Scientist: The target is a DUF1508 domain-containing protein, with this sequence: MINTDDTLRCTQGNDFYTEGKIYKVGRIVNNKHFQILTDNNTDHWYATLDDKGIYVSFDSEVADTKRACFEKINELSNDC

The starting nanobody, numbered sequentially rather than by an antibody scheme, is: QVQLVETGGGLVQAGGSLRLSCVASGGTFELSAMGWFRQAPGKERDFVAGIGPGGRSAYYQDSVKGRFTISRDNAKNTVYLQMNSLKPEDTAVYYCKAEYIDLSIGNYFGDVWGRGTLVTVSS

Backbone model:
């Protein structure tokens, strides 16, 4: 379960999220979709939680090559 | 249904500027990531710029960095592409794209494309 203000570790980065850094969960849209805030909490993208893990994609034609991946802190990593 | 309409294309001399607009109707614009793509004659459609739903995270193809700026106004359901220092190689049809979460079916991301607007940069 993901809640606002939870913290996530980036396990695969993109232009907006850096691998190894910690990011905060923003607004919860539903049980599968929520905001992950960017550096300094200045912006956000929408993440998906499903059987592939926690990830952000923002360009469907290149989604797999531009995807950022995350894991909850204090839990084992999911594959992303 | 969600529709995207691009405007602002036209003929401009090299070194000039144009501002493209893309107005969305229907759907939930504020949940969408937005992007601009372009297709030159005889070439595949290429990514130009994208912007996150929050409006401050922008992403650019290397060839346009420093010359093009993407922005959005969620109150007007509009995304913009400011194109400066235009070059003949920027000549293309420019397409607006929306990528959004369809809350009615859970975790589905939908893709919507505009019809395009022609930009011609003469030397």

Colleague: All structures and binding outcomes here are computational estimates, and none has been measured.

Scientist: The first mutant changes the binder's Ser57 to Phe in CDR2 and Ile101 to Lys in CDR3. Would it bind less well than the starting design, our baseline?

Colleague: Yes, less well, by prediction. Neither design settles into a reliable pose, so no contacts explain the decline.

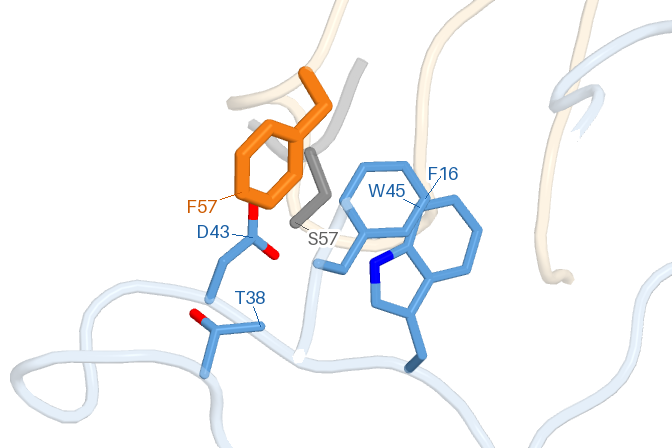
Ser57 to Phe near target Phe16, Thr38, Asp43 and Trp45, with the old side chain gray, the new orange and target residues blue. These views use one predicted model apiece and draw its polar contacts as dashes; only those that persist from model to model count as bonds in the text.

Scientist: Are Gly55 to Met in CDR2 and Asp111 to Lys in CDR3 expected to increase affinity?

Colleague: No, a decrease is expected. The pair adds bulk and reverses a charge, but the docking remains too uncertain to blame either.

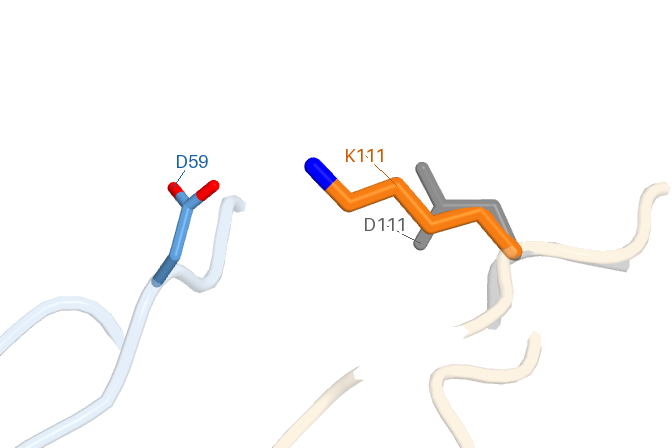
Asp111 to Lys near target Asp59, with the old binder laid onto the new pose.

Scientist: Should Ala33 to Val in CDR1 with Lys97 to Ser in CDR3 be avoided?

Colleague: Yes, predicted binding drops. A branched side chain comes in and a positive charge goes, with still no dependable interface to interpret.

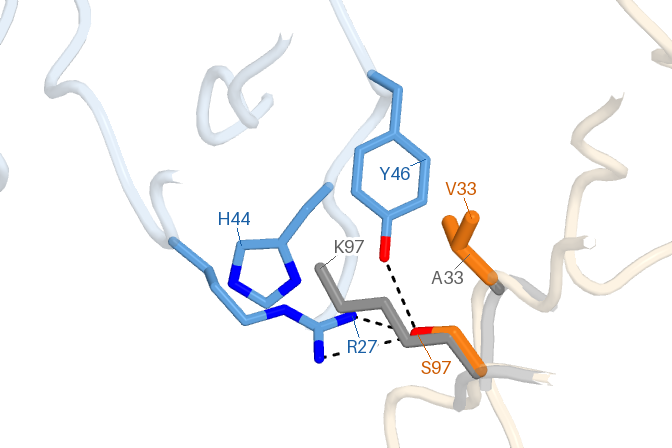
Lys97 to Ser and Ala33 to Val near target Arg27, His44 and Tyr46, with the old binder laid onto the new pose.

Scientist: Does Pro53 to Gln in CDR2 with Lys97 to His cost us anything?

Colleague: Yes, some computed binding is lost. Gln should loosen the loop and His is mostly uncharged, but the binder's placement is again unresolved.

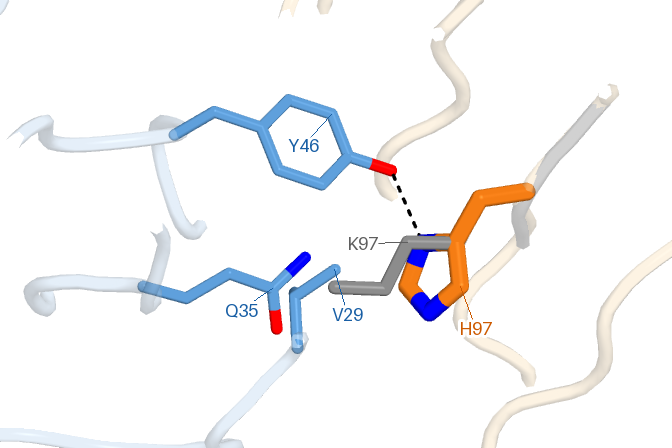
Lys97 to His near target Val29, Gln35 and Tyr46, with the old binder laid onto the new pose.

Scientist: With Ala33 to Val and, in CDR2, Arg56 to Tyr, would the binder hold on more firmly?

Colleague: No, less firmly in the model, and without a trustworthy pose. Both mutants containing Val33 fare worse, though each carries another mutation.

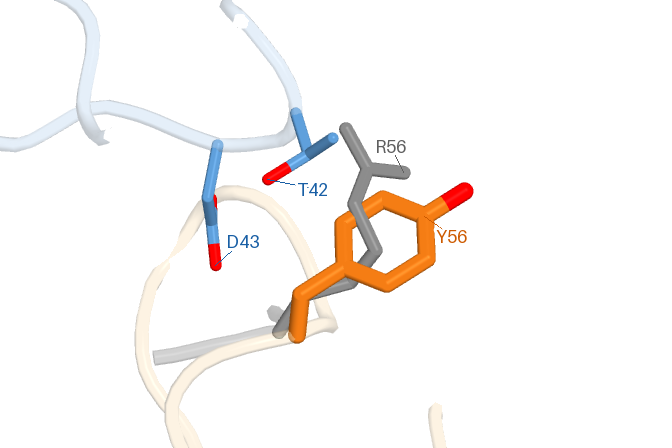
Arg56 to Tyr near target Thr42 and Asp43.

Scientist: Does Ala33 to Pro with Ser57 to Thr give the target a stronger partner?

Colleague: Yes, a stronger one is predicted, and it becomes the baseline. A defined pose appears, with Pro33 resting against the target's Trp45, Tyr46 and Phe58. Thr57 packs against target Phe16, Thr38, Asp43 and Trp45, hydrogen bonding to the last two. Proline probably offers the aromatics a compact, rigid surface, while threonine combines a hydroxyl with a methyl for packing. Their separate shares are unknown.

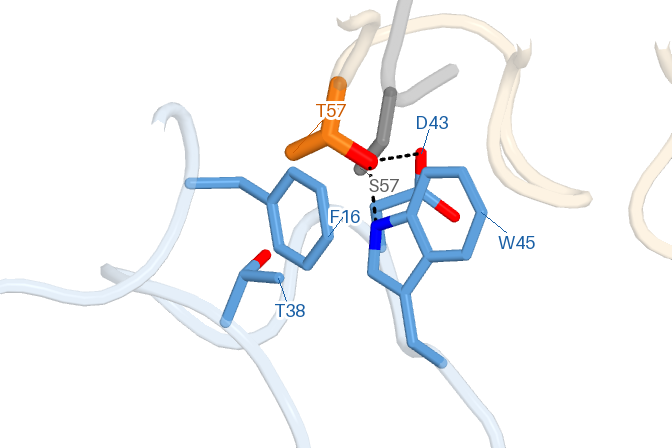
Ser57 to Thr near target Phe16, Thr38, Asp43 and Trp45.

Scientist: Next come Ser32 to Gly, at a CDR1 position with no stable contact, and Pro53 to Ala, where the proline leans on target His44. Would this bind less well?

Colleague: No, it is predicted to bind far better, and both mutations join the baseline. Gly32 only grazes target Tyr46. Ala53 still packs against His44, and its backbone now hydrogen bonds to target Asp43 and to the His44 backbone. Unlike proline, alanine has an amide hydrogen to donate, which may let it pair with that strand. Gln has one too, but came with a Lys97 mutation in an unsettled binder.

Elsewhere, binder Glu30 gains a salt bridge to target Arg27, while binder Leu31 and Leu103 lose contacts, so the gain may extend beyond position 53.

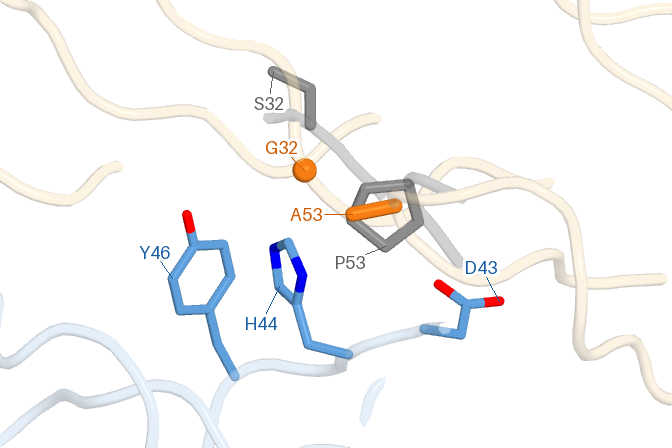
Pro53 to Ala and Ser32 to Gly near target Asp43, His44 and Tyr46.

Scientist: Pro33 touches three target aromatics, and Asn107 in CDR3 brushes target Val29 and Asn30. Are Pro33 to Phe and Asn107 to Met expected to raise affinity?

Colleague: No, a large decrease is expected. Phe33 keeps only Trp45, and Met107 remains peripheral. The binder's framework residues Phe37 and Phe47 lose their packing on target Phe58 and Asp59, respectively. Despite new contacts elsewhere, the larger ring may prop the surfaces apart.

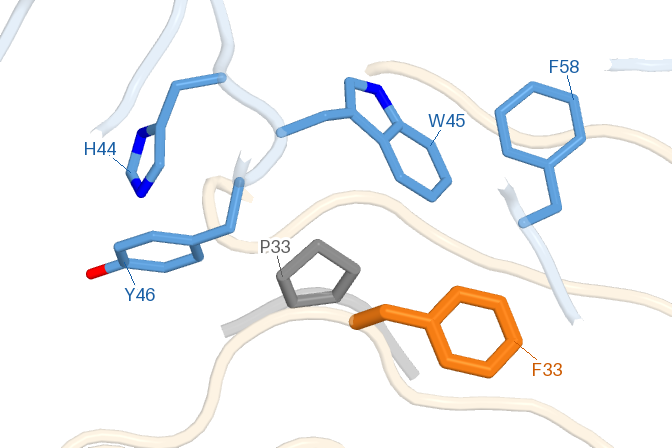
Pro33 to Phe near target His44, Trp45, Tyr46 and Phe58.

Scientist: Gly35 in CDR1 just reaches target Phe58, and Gly106 in CDR3 skims target Val29. Should we avoid Gly35 to Gln with Gly106 to Ser?

Colleague: Yes, modelled binding drops sharply. Ser106 gains a backbone hydrogen bond to target Asn30, but Gln35 makes no lasting contact, and binder Pro33 and Phe37 both lose Phe58. Glycine at 35 plausibly leaves room for that ring.

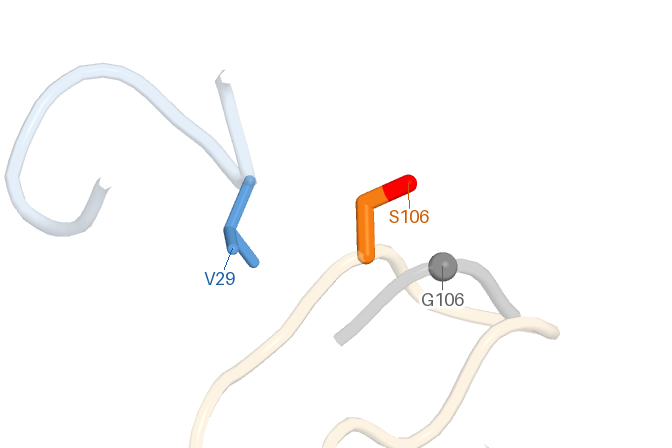
Gly106 to Ser near target Val29.

Scientist: In CDR3, Ile101 packs against target Val29 and Tyr46, and Tyr108 against target His33 and Tyr46. Do Ile101 to Met and Tyr108 to Ala cost anything?

Colleague: No, predicted binding holds, and the baseline stays. Met101 lies against target Arg27 and Val29, while Ala108 hardly touches anything. Binder Phe109 takes over His33 and Tyr46, which may compensate for the missing tyrosine.

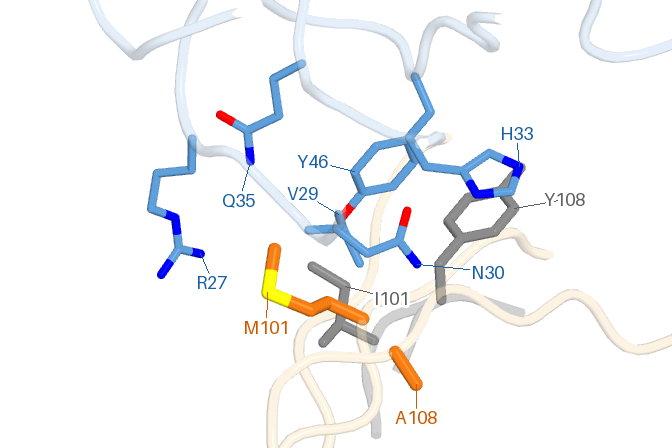
Ile101 to Met and Tyr108 to Ala near target Arg27, Val29, His33 and Tyr46.

Scientist: Would Pro33 to Ile, at the aromatic cluster, and Gly50 to Gln, where CDR2 lightly meets target Trp45 and Phe58, give a firmer hold?

Colleague: No, the computed hold is much weaker. Both new residues pack only against Trp45, and the pose shifts, costing contacts with target Thr38, Asp43 and Asp59. Crowding seems likely, though either mutation could cause it.

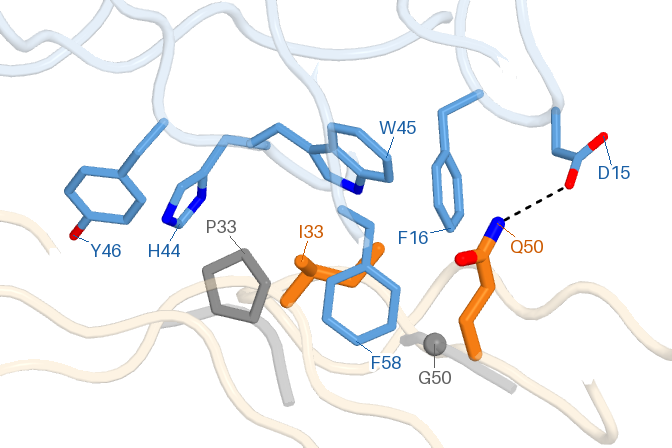
Pro33 to Ile and Gly50 to Gln near target Trp45, Tyr46 and Phe58.

Scientist: Back at the CDR3 residues flanking target Tyr46, do Ile101 to Arg and Tyr108 to Glu make a stronger partner?

Colleague: No, an equivalent one is predicted, so neither is kept. Arg101 packs against target Val29 and Arg27 despite the latter's matching charge, Glu108 grazes Val29, and binder Phe109 again covers target His33. This edge seems tolerant, perhaps because charges can reach water.

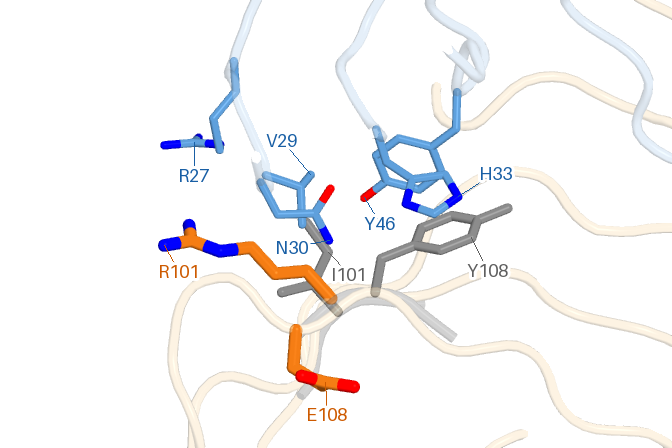
Ile101 to Arg and Tyr108 to Glu near target Arg27, Val29, His33 and Tyr46.

Scientist: Pro33 to Ala and Thr57 to Ser restore the starting residues on either side of target Trp45. Would that bind less well?

Colleague: Yes, less well in the prediction. Ala33 loses target Tyr46, and Ser57 keeps the hydrogen bonds but loses target Thr38. That suggests the Pro and Thr pair contributes through snug packing.

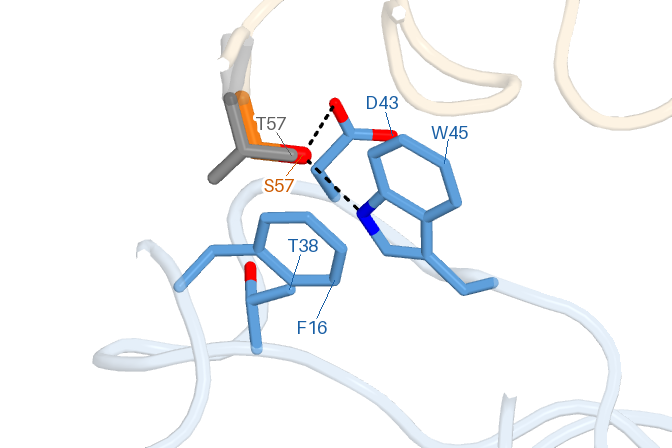
Thr57 to Ser near target Phe16, Thr38, Asp43 and Trp45.

Scientist: Gly54 in CDR2 makes a backbone hydrogen bond to target Asp43, and Phe109 has no consistent contact in the baseline. Are Gly54 to Ala and Phe109 to Leu expected to increase affinity?

Colleague: Yes, an increase is expected, and this becomes the baseline. Ala54 keeps the bond and adds packing against Asp43. Leu109 settles onto target His33 and Tyr46 in place of binder Tyr108, and binder Asn107 gains a backbone hydrogen bond to target Asn30. The added methyl, a better-fitting leucine or both could account for it.

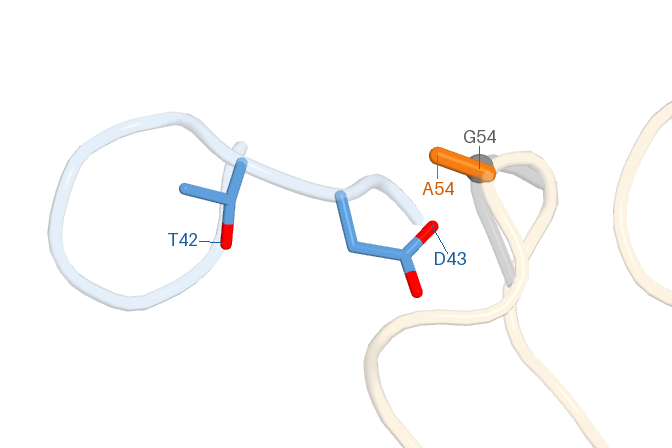
Gly54 to Ala near target Thr42 and Asp43.

Scientist: Binder Tyr59 in CDR2 packs against target Asp15, Phe16, Trp45 and Asp59, hydrogen bonding to the last. Tyr108 now only skirts target Val29 and Asn30. Should Tyr59 to Phe with Tyr108 to Ser be avoided?

Colleague: Not necessarily; it is predicted to be neutral, and the baseline stands. Phe59 loses Asp59, keeps the other three and reaches target Lys66, while Ser108 stays marginal. The ring apparently matters more than its hydroxyl.

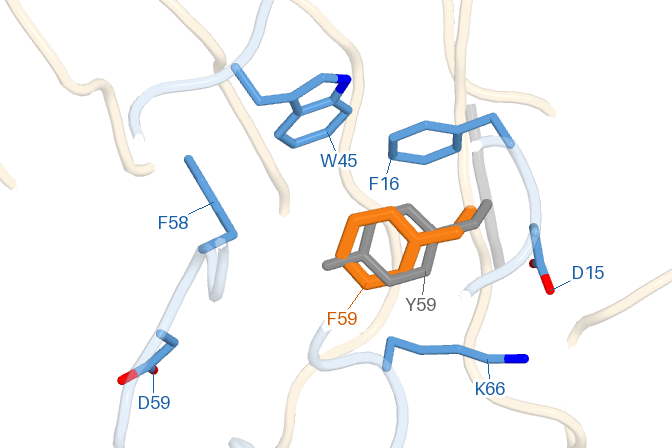
Tyr59 to Phe near target Asp15, Phe16, Trp45, Asp59 and Lys66.

Scientist: Gly52 in CDR2 lightly touches target Asp43, His44 and Trp45. Lys97 packs against target Phe58, hydrogen bonds to its backbone and forms a salt bridge with target Glu61. Do Gly52 to Tyr and Lys97 to Trp cost anything?

Colleague: Yes, a great deal of predicted binding, and the pose becomes unreliable. Tyrosine probably cannot fit so near the target strand, and tryptophan cannot form the salt bridge. Either might be enough.

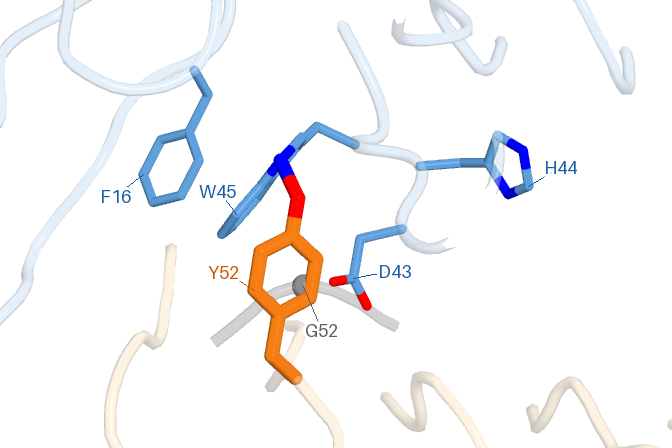
Gly52 to Tyr near target Phe16, Asp43, His44 and Trp45.

Scientist: Arg56 lies against target Thr42 and Asp43, with a backbone hydrogen bond to Asp43. Would Arg56 to His, with Tyr108 to Leu at the rim, hold more firmly?

Colleague: No, about as firmly in the model, so neither is adopted. His56 makes the same contacts and Leu108 remains barely involved. A backbone bond presumably has little need of arginine's charge.

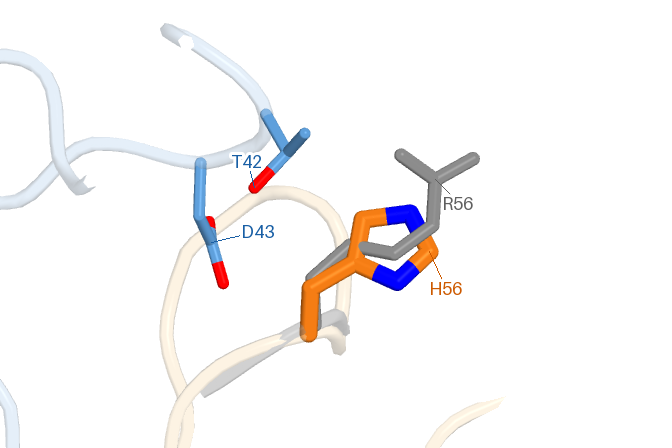
Arg56 to His near target Thr42 and Asp43.

Scientist: Which design comes out best overall?

Colleague: The one combining Ser32 to Gly, Ala33 to Pro, Pro53 to Ala, Gly54 to Ala, Ser57 to Thr and Phe109 to Leu. It is predicted to bind far better than the start, with a confidently modelled interface: QVQLVETGGGLVQAGGSLRLSCVASGGTFELGPMGWFRQAPGKERDFVAGIGAAGRTAYYQDSVKGRFTISRDNAKNTVYLQMNSLKPEDTAVYYCKAEYIDLSIGNYLGDVWGRGTLVTVSS

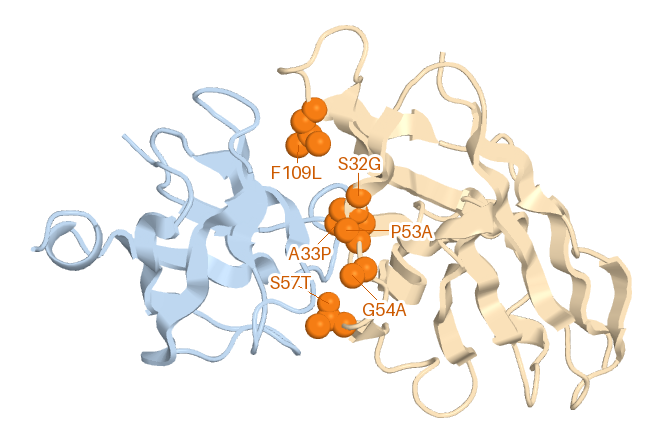
The final complex, with the target pale blue, the binder pale orange and side chains that differ from the start as orange spheres.

Scientist: So what does this target want from a binder?

Colleague: The predictions favor a close fit around its Asp43 to Tyr46 stretch and Phe58. On the binder, that means compact Pro33 against the aromatics, small residues at 53 and 54 with backbones free to hydrogen bond, Thr57 for both bonding and packing, and an aromatic ring at 59. Lys97 and Glu30 supply opposite charges for target Glu61 and Arg27, Leu109 covers target His33 and Tyr46, and framework Phe37 and Phe47 support the target's Phe58 and Asp59 loop.

Binder positions 56, 101 and 108 look more forgiving. The predictions argue against bulk at 33, enlarging the glycines at 35, 50 and 52, and replacing Lys97, although each of those lessons comes from paired mutations.